# Interface mutations in a nanobody directed at MotY

The target was the OmpA-like domain of the sodium-type flagellar protein MotY from Vibrio parahaemolyticus serotype O3:K6.

Target sequence: YSFEDIAFTILHYERQGDQLTKASKKRLAQIADYVRHNQDIDLVLVATYTDSTDGKSESQSLSERRAESLRTYFESLGLPEDRIQVQGYGKRRPIADNGTPIGKDKNRRVVISLGRTQ

Starting nanobody, numbered sequentially along the chain: QVQLVETGGGLVQPGGSLRLSCTASGFTFNLYSMNWVRQAPGKGLEWLSGIYHEGGYTSYADSVKGRFTISRDNAKNTLYLQMNSLQPDDTAVYFCARPAGYFPEEPYTDLAYWGQGTQVTVSS

Computed backbone of the complex, before any changes:
């Protein structure tokens, strides 16, 4: 993978529970491998989002738990804590129509961004 | 050091269009939300639009919604503002601006780095 192929990735959650889809779990592992093999990557940013199913407070808490779970995942793969920053956004910043199941699927997401500090 | 340089301003007739560019250097552009802000003569700063780094999510002030479009090209480290249907009260210096951190609560929260601005003048 080139840096441009992997520097910005959207992953999705299953409709129920706290699990990423199988395809997203595979992609997450690819991102982790890339960071471990590319020492010029000095930051991993993780932003998590929900669909509109729950209220603001519940959605915020869920996204925060998801964000911390991803921090732990990257740390368990050997990524240093100081190279990972996470933020839960709850149901803010939808990218699709929360009035449809497909739109909710798109909104239940993680955005992973890689940085090279110059 | 963080640098933001705006270009594309100028004189345009009412109803006309301009496209502003902001070229960024000295930081990892793709990790930051970016914003456009303007200052009309004798007025305070007015936030116009922001674009988050994740997924191209955008936000607009009511005064420009439907007329202005923010976009970015992360490969070129460049932020854009397409301005259509310009009117005399759009006359201002236009700045691009970046938040202090990666995770602002709103796009315009804690705007810490600013360009020098580019003048837009709308007159017949």
């Amino acid at each position: 993978y080139s840096f441009e192929d992997i520097a910005f990735t959207i992953l999705h959650y299953e409709r129920q529970g706290d699990q990423l889809t199988k395809a997203s779990k595979k992609r997450l592992a690819q991102i982790a491998d890339y960071v471990r093999h590319n020492q010029d990557i000095d930051l991993v940013l993780v932003a998590t989002y929900t669909d509109s199913t729950d209220g603001k407070s519940e959605s915020q808490s869920l996204s925060e738990r998801r964000a911390e779970s991803l921090r732990t995942y990257f740390e368990s793969l050997g990524l240093p804590e100081d190279r990972i920053q996470v933020q839960g956004y709850g149901k803010r910043r939808p990218i699709a129509d929360n009035g449809t199941p497909i739109g909710k699927d798109k909104n239940r997401r993680v955005v992973i961004s890689l940085g090279r500090t110059q | 050091q963080v640098q933001l340089v705006e270009t594309g301003g100028g004189l345009v007739q009412p109803g006309g269009s301009l496209r502003l560019s902001c070229t960024a250097s000295g930081f990892t552009f793709n990790l930051y939300s970016m914003n456009w802000v303007r200052q009309a003569p004798g007025k305070g700063l007015e936030w116009l639009s922001g674009i988050y780094h994740e997924g191209g999510y955008t936000s607009y002030a009511d005064s420009v919604k439907g007329r202005f479009t923010i976009s970015r090209d992360n490969a070129k480290n460049t932020l854009y503002l397409q301005m259509n249907s310009l009117q005399p009260d759009d006359t201002a210096v236009y700045f691009c601006a970046r938040p202090a951190g990666y995770f602002p609560e709103e796009p315009y929260t804690d705007l810490a780095y600013w360009g020098q601005g580019t003048q837009v003048t709308v007159s017949s």

All structures and binding changes were computational predictions rather than measurements.

## CDR1 and CDR2 against the target's strands

The Y52->G and H53->W substitutions together enhanced predicted affinity for the target. Y52 had rested against target R93, which glycine hardly reached, but where H53 had only grazed the surface, tryptophan lay on target strand residues A47, V111 and S113. This nonpolar contact may have outweighed the loss of the tyrosine, although the mutations were not tested separately. The variant became the parent sequence, the background for subsequent mutations.

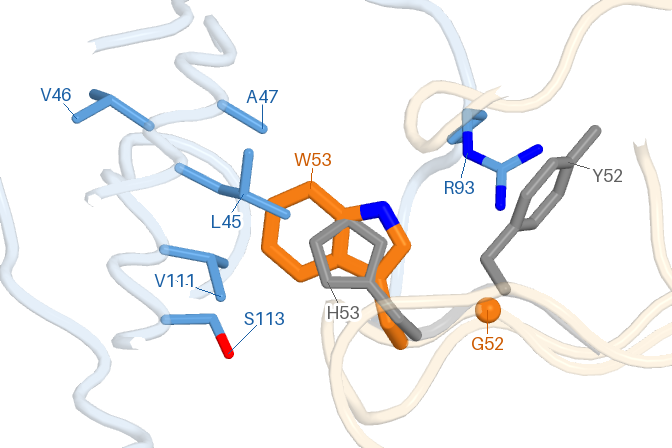
Y52->G and H53->W near target A47, R93, V111 and S113, with old side chains in gray, new ones in orange and target residues in blue. Here and below, any dashes link polar atoms that lie close in one sampled model; only those that persist from model to model count as bonds in the text.

For the variant carrying N30->H and E54->D, predicted affinity increased. N30 had made only marginal contact in the parent sequence, whereas histidine met target F3 and hydrogen-bonded to the backbone of target L114. The shorter acid at position 54 settled on target F8, giving up a hydrogen bond to Y49, contact with V111 and a salt bridge with R93. Either mutation could have supplied the benefit, and both were carried forward.

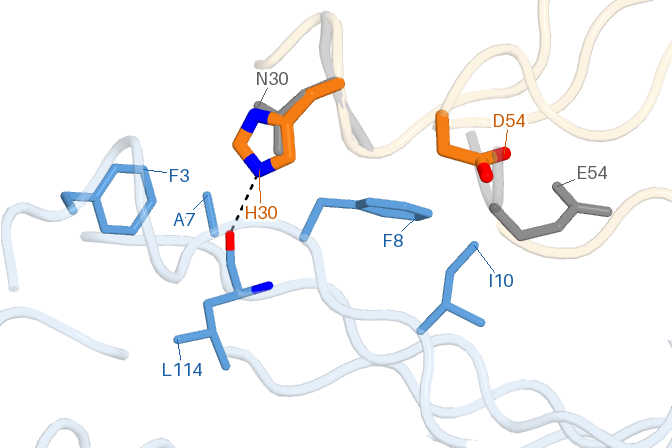
N30->H and E54->D near target F3, F8 and L114, with the old binder overlaid on the new pose.

When introduced into this binder, G55->L slightly impaired predicted binding. Glycine had no stable partner, while leucine reached target F8 and I10. The neighboring binder residue D54, however, shifted from F8 to target Y49, suggesting that the added bulk disturbed the loop's fit. Glycine was retained.

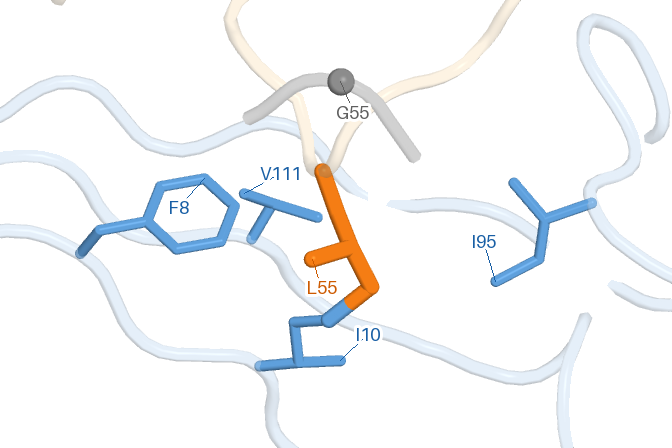
G55->L near target F8 and I10, with the old binder overlaid on the new pose.

The L31->S and Y102->F substitutions greatly reduced modelled affinity. Serine hydrogen-bonded to target S113 but lost the leucine's contact with target L45, whereas phenylalanine preserved the tyrosine's packing against target L43, L45 and Q85. Lost hydrophobic contact at position 31 was thus a plausible cause, though a role for the tyrosine hydroxyl could not be excluded. Neither mutation was kept.

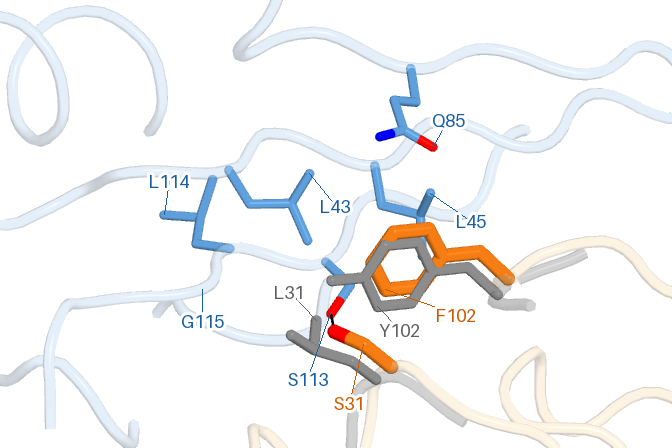
L31->S and Y102->F beside target L43, L45, Q85 and S113.

## CDR3 and the center of CDR2

With F103->W and E105->L, the variant's predicted affinity decreased sharply. F103 had lain across target L45, Q85, V86, Q87 and Y89, while E105 had no persistent contact. The variant could not be placed reliably on the target, so its contacts could not be interpreted. The larger indole may have fitted the phenylalanine's site poorly, but the leucine could also have contributed. The parent sequence was unchanged.

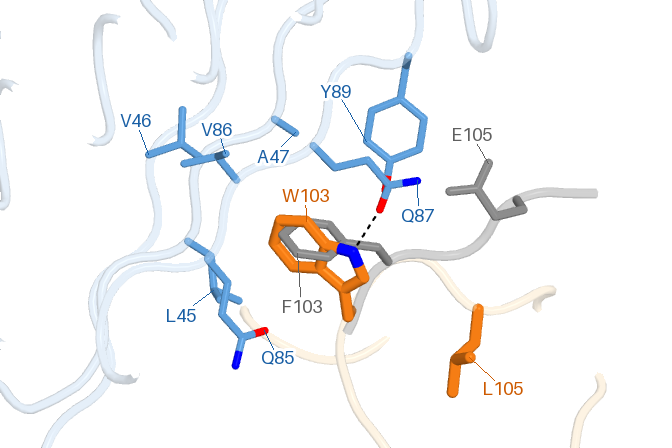
F103->W and E105->L with target L45, Q85, V86, Q87 and Y89.

Introduced together, D54->I and P104->Y impaired computed binding. Isoleucine added target I10 to the existing contact with F8, and tyrosine kept the backbone hydrogen bond to target Y89 while gaining another to R93. Binder F103, however, lost contact with target L45, so the local gains may have come at the expense of neighboring packing. The pair was discarded.

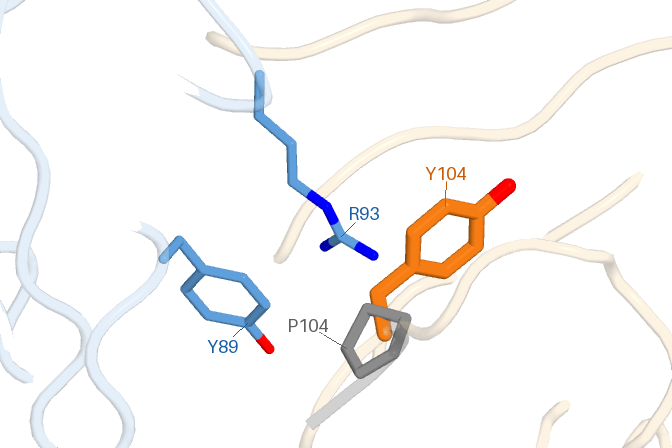
P104->Y beside target Y89 and R93.

The W53->N substitution enhanced predicted affinity. Tryptophan's packing against target A47 and V111 gave way to a hydrogen bond with target S113. In CDR3, F103 gained contact with target V46, and the P104 backbone formed a hydrogen bond to target R93. A small amide apparently suited the serine hydroxyl and may have let CDR3 seat more closely. This variant became the parent sequence.

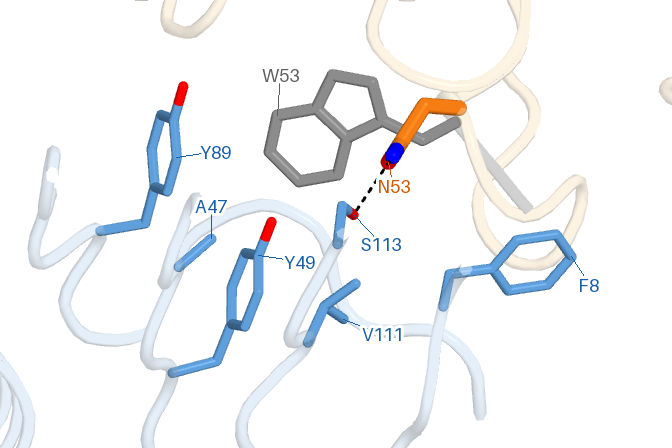
W53->N among target A47, V111 and S113.

For the variant combining D54->E and Y57->G, modelled affinity decreased. Glutamate stayed on target F8 and also reached V111, but glycine removed the ring that had lain against target R93 and only brushed I95. Aromatic rings pack favorably against arginine, so this loss offered a likely, though not isolated, explanation. Neither mutation was adopted.

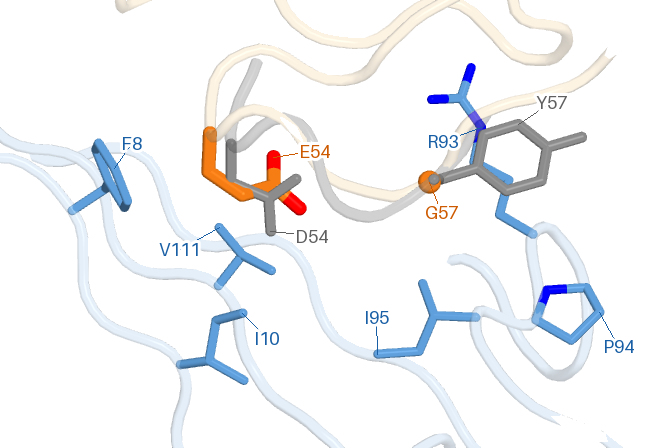
D54->E and Y57->G near target F8, R93, I95 and V111.

When placed in the parent sequence, P104->E impaired predicted binding. The backbone hydrogen bonds to target Y89 and R93 persisted, and binder E105 gained a hydrogen bond to target Q87, so the contacts did not explain the decline. Proline, which was retained, may have helped by restricting the loop's conformation.

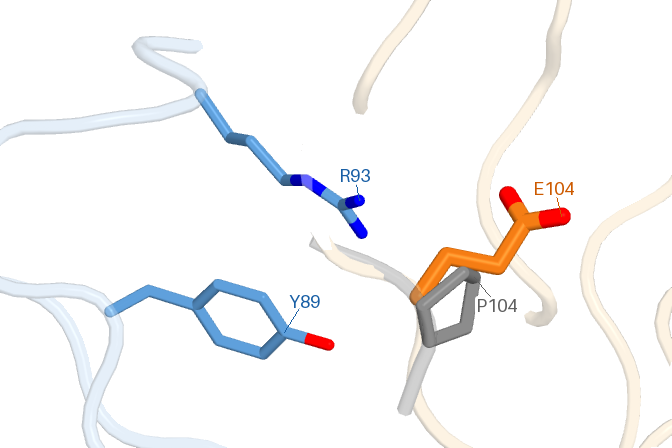
P104->E beside target Y89 and R93.

## The surfaces around target F8 and R93

The Y57->T substitution reduced computed affinity. Threonine lay against target I95 in place of R93, and binder D54 lost its contact with target F8. As a single mutation, it supported the inference that a short, branched side chain could not replace an aromatic face against the arginine. It was not carried forward.

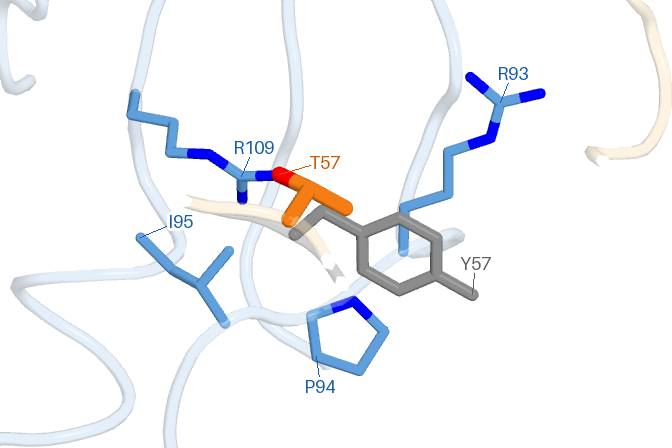
Y57->T near target R93, P94 and I95.

The D54->L variant's predicted affinity decreased markedly. Leucine retained contact with target F8 and added I10 and V111, so lost packing did not account for the result. Aspartate's charge or compact polar shape may have mattered more than covering this hydrophobic patch, and it remained in the parent sequence.

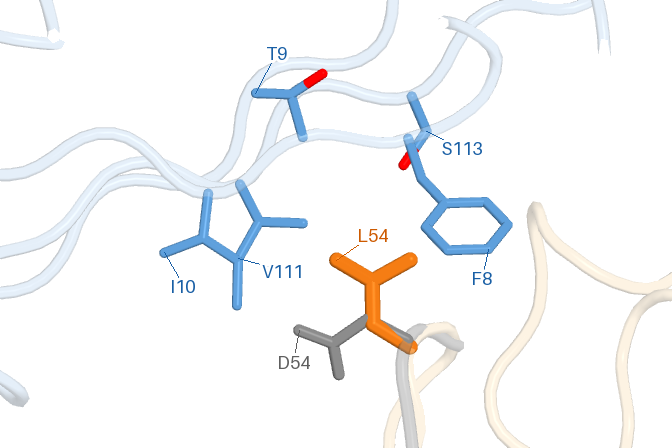
D54->L beside target F8, I10 and V111.

When combined in this binder, N53->R and Y57->G severely impaired modelled binding. Arginine rested on target F8 and V111 but forfeited the hydrogen bond to S113. Glycine exchanged side-chain packing on target R93 for main-chain hydrogen bonds with R93 and P94. These new contacts apparently could not replace the amide and the ring, although each mutation's share was unresolved. Both were discarded.

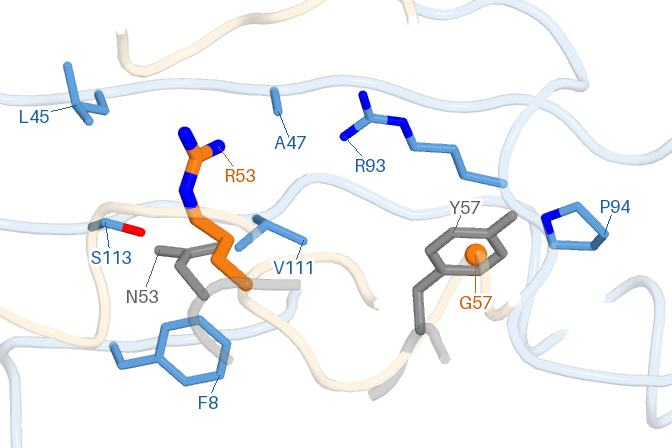
N53->R and Y57->G with target F8, R93, P94, V111 and S113.

The E106->D and P107->L substitutions were approximately neutral with respect to predicted affinity. Both positions only skimmed target R93 before and after mutation, consistent with a tolerant edge of the interface. The parent sequence was left as it was.

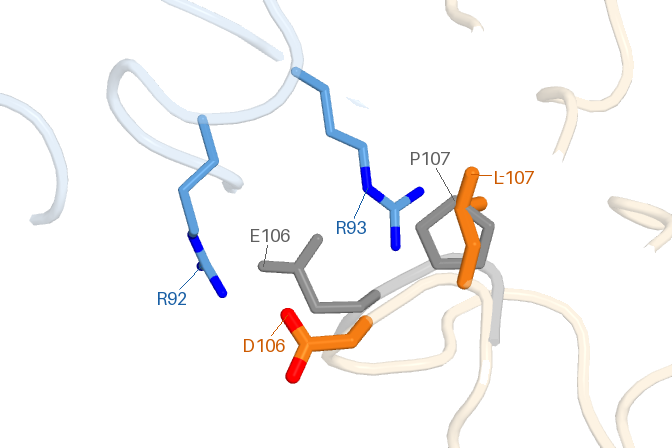
E106->D and P107->L near target R92 and R93.

For the variant bearing Y57->W and P107->E, computed affinity increased. Tryptophan lay against target R93 as tyrosine had, and position 107 remained peripheral, so the contacts alone did not reveal the cause. The broader ring may have covered the arginine better, or the glutamate may have complemented its positive charge. Both mutations entered the parent sequence.

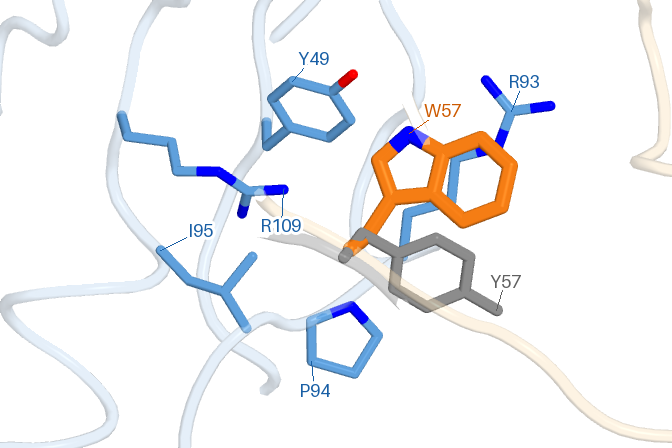
Y57->W near target Y49, R93 and I95.

Introduced as a pair, W57->T and P104->A greatly impaired predicted binding. Threonine still touched target R93, hydrogen-bonded to it and reached I95, but offered no aromatic surface. Alanine lost the backbone hydrogen bonds to target Y89 and R93, and binder F103 withdrew from target V46. The result agreed with the earlier single mutations to threonine at 57 and glutamate at 104, and neither change was kept.

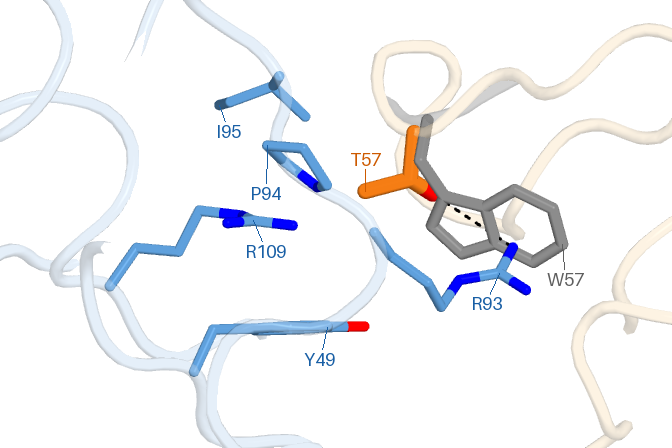
W57->T near target R93, P94 and I95.

## The interface as a whole

The best design carried N30->H, Y52->G, H53->N, E54->D, Y57->W and P107->E relative to the start. Its interface was modelled with confidence, and its predicted binding was far better than that of the starting nanobody.

Final sequence: QVQLVETGGGLVQPGGSLRLSCTASGFTFHLYSMNWVRQAPGKGLEWLSGIGNDGGWTSYADSVKGRFTISRDNAKNTLYLQMNSLQPDDTAVYFCARPAGYFPEEEYTDLAYWGQGTQVTVSS

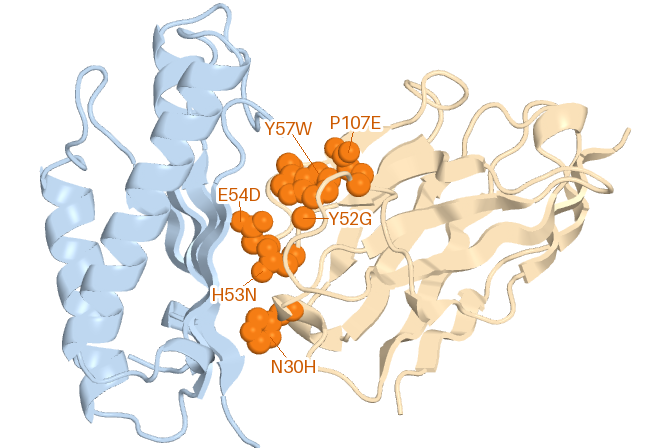
The final complex, with the target in pale blue, the binder in pale orange and side chains that differ from the start as orange spheres.

The predictions favored a binder that covered the target's strands around L45 with hydrophobic and aromatic side chains, supplied by L31, Y102 and F103. Beside this patch, they favored histidine at position 30 against target F3, F8 and the L114 backbone, a small amide at 53 to hydrogen-bond with target S113, and aspartate at 54 against target F8. The target loop bearing Y89 and R93 was best matched by a broad aromatic ring at binder position 57 and by proline at 104, whose backbone provided hydrogen bonds. Binder E105 added a salt bridge to target R92 in the final model. The evidence for binder positions 30, 31, 52, 102, 103, 105 and 107 came only from paired mutations and was correspondingly less certain.

The predictions disfavored leucine at 54 and, mildly, at 55, as well as removal of the ring at 57 and replacement of P104. Pairs containing serine at 31, arginine at 53 or tryptophan at 103 also fared very poorly. Additional contact was an unreliable guide on this surface: at positions 53 and 54, compact polar residues were predicted to bind better than larger hydrophobic ones.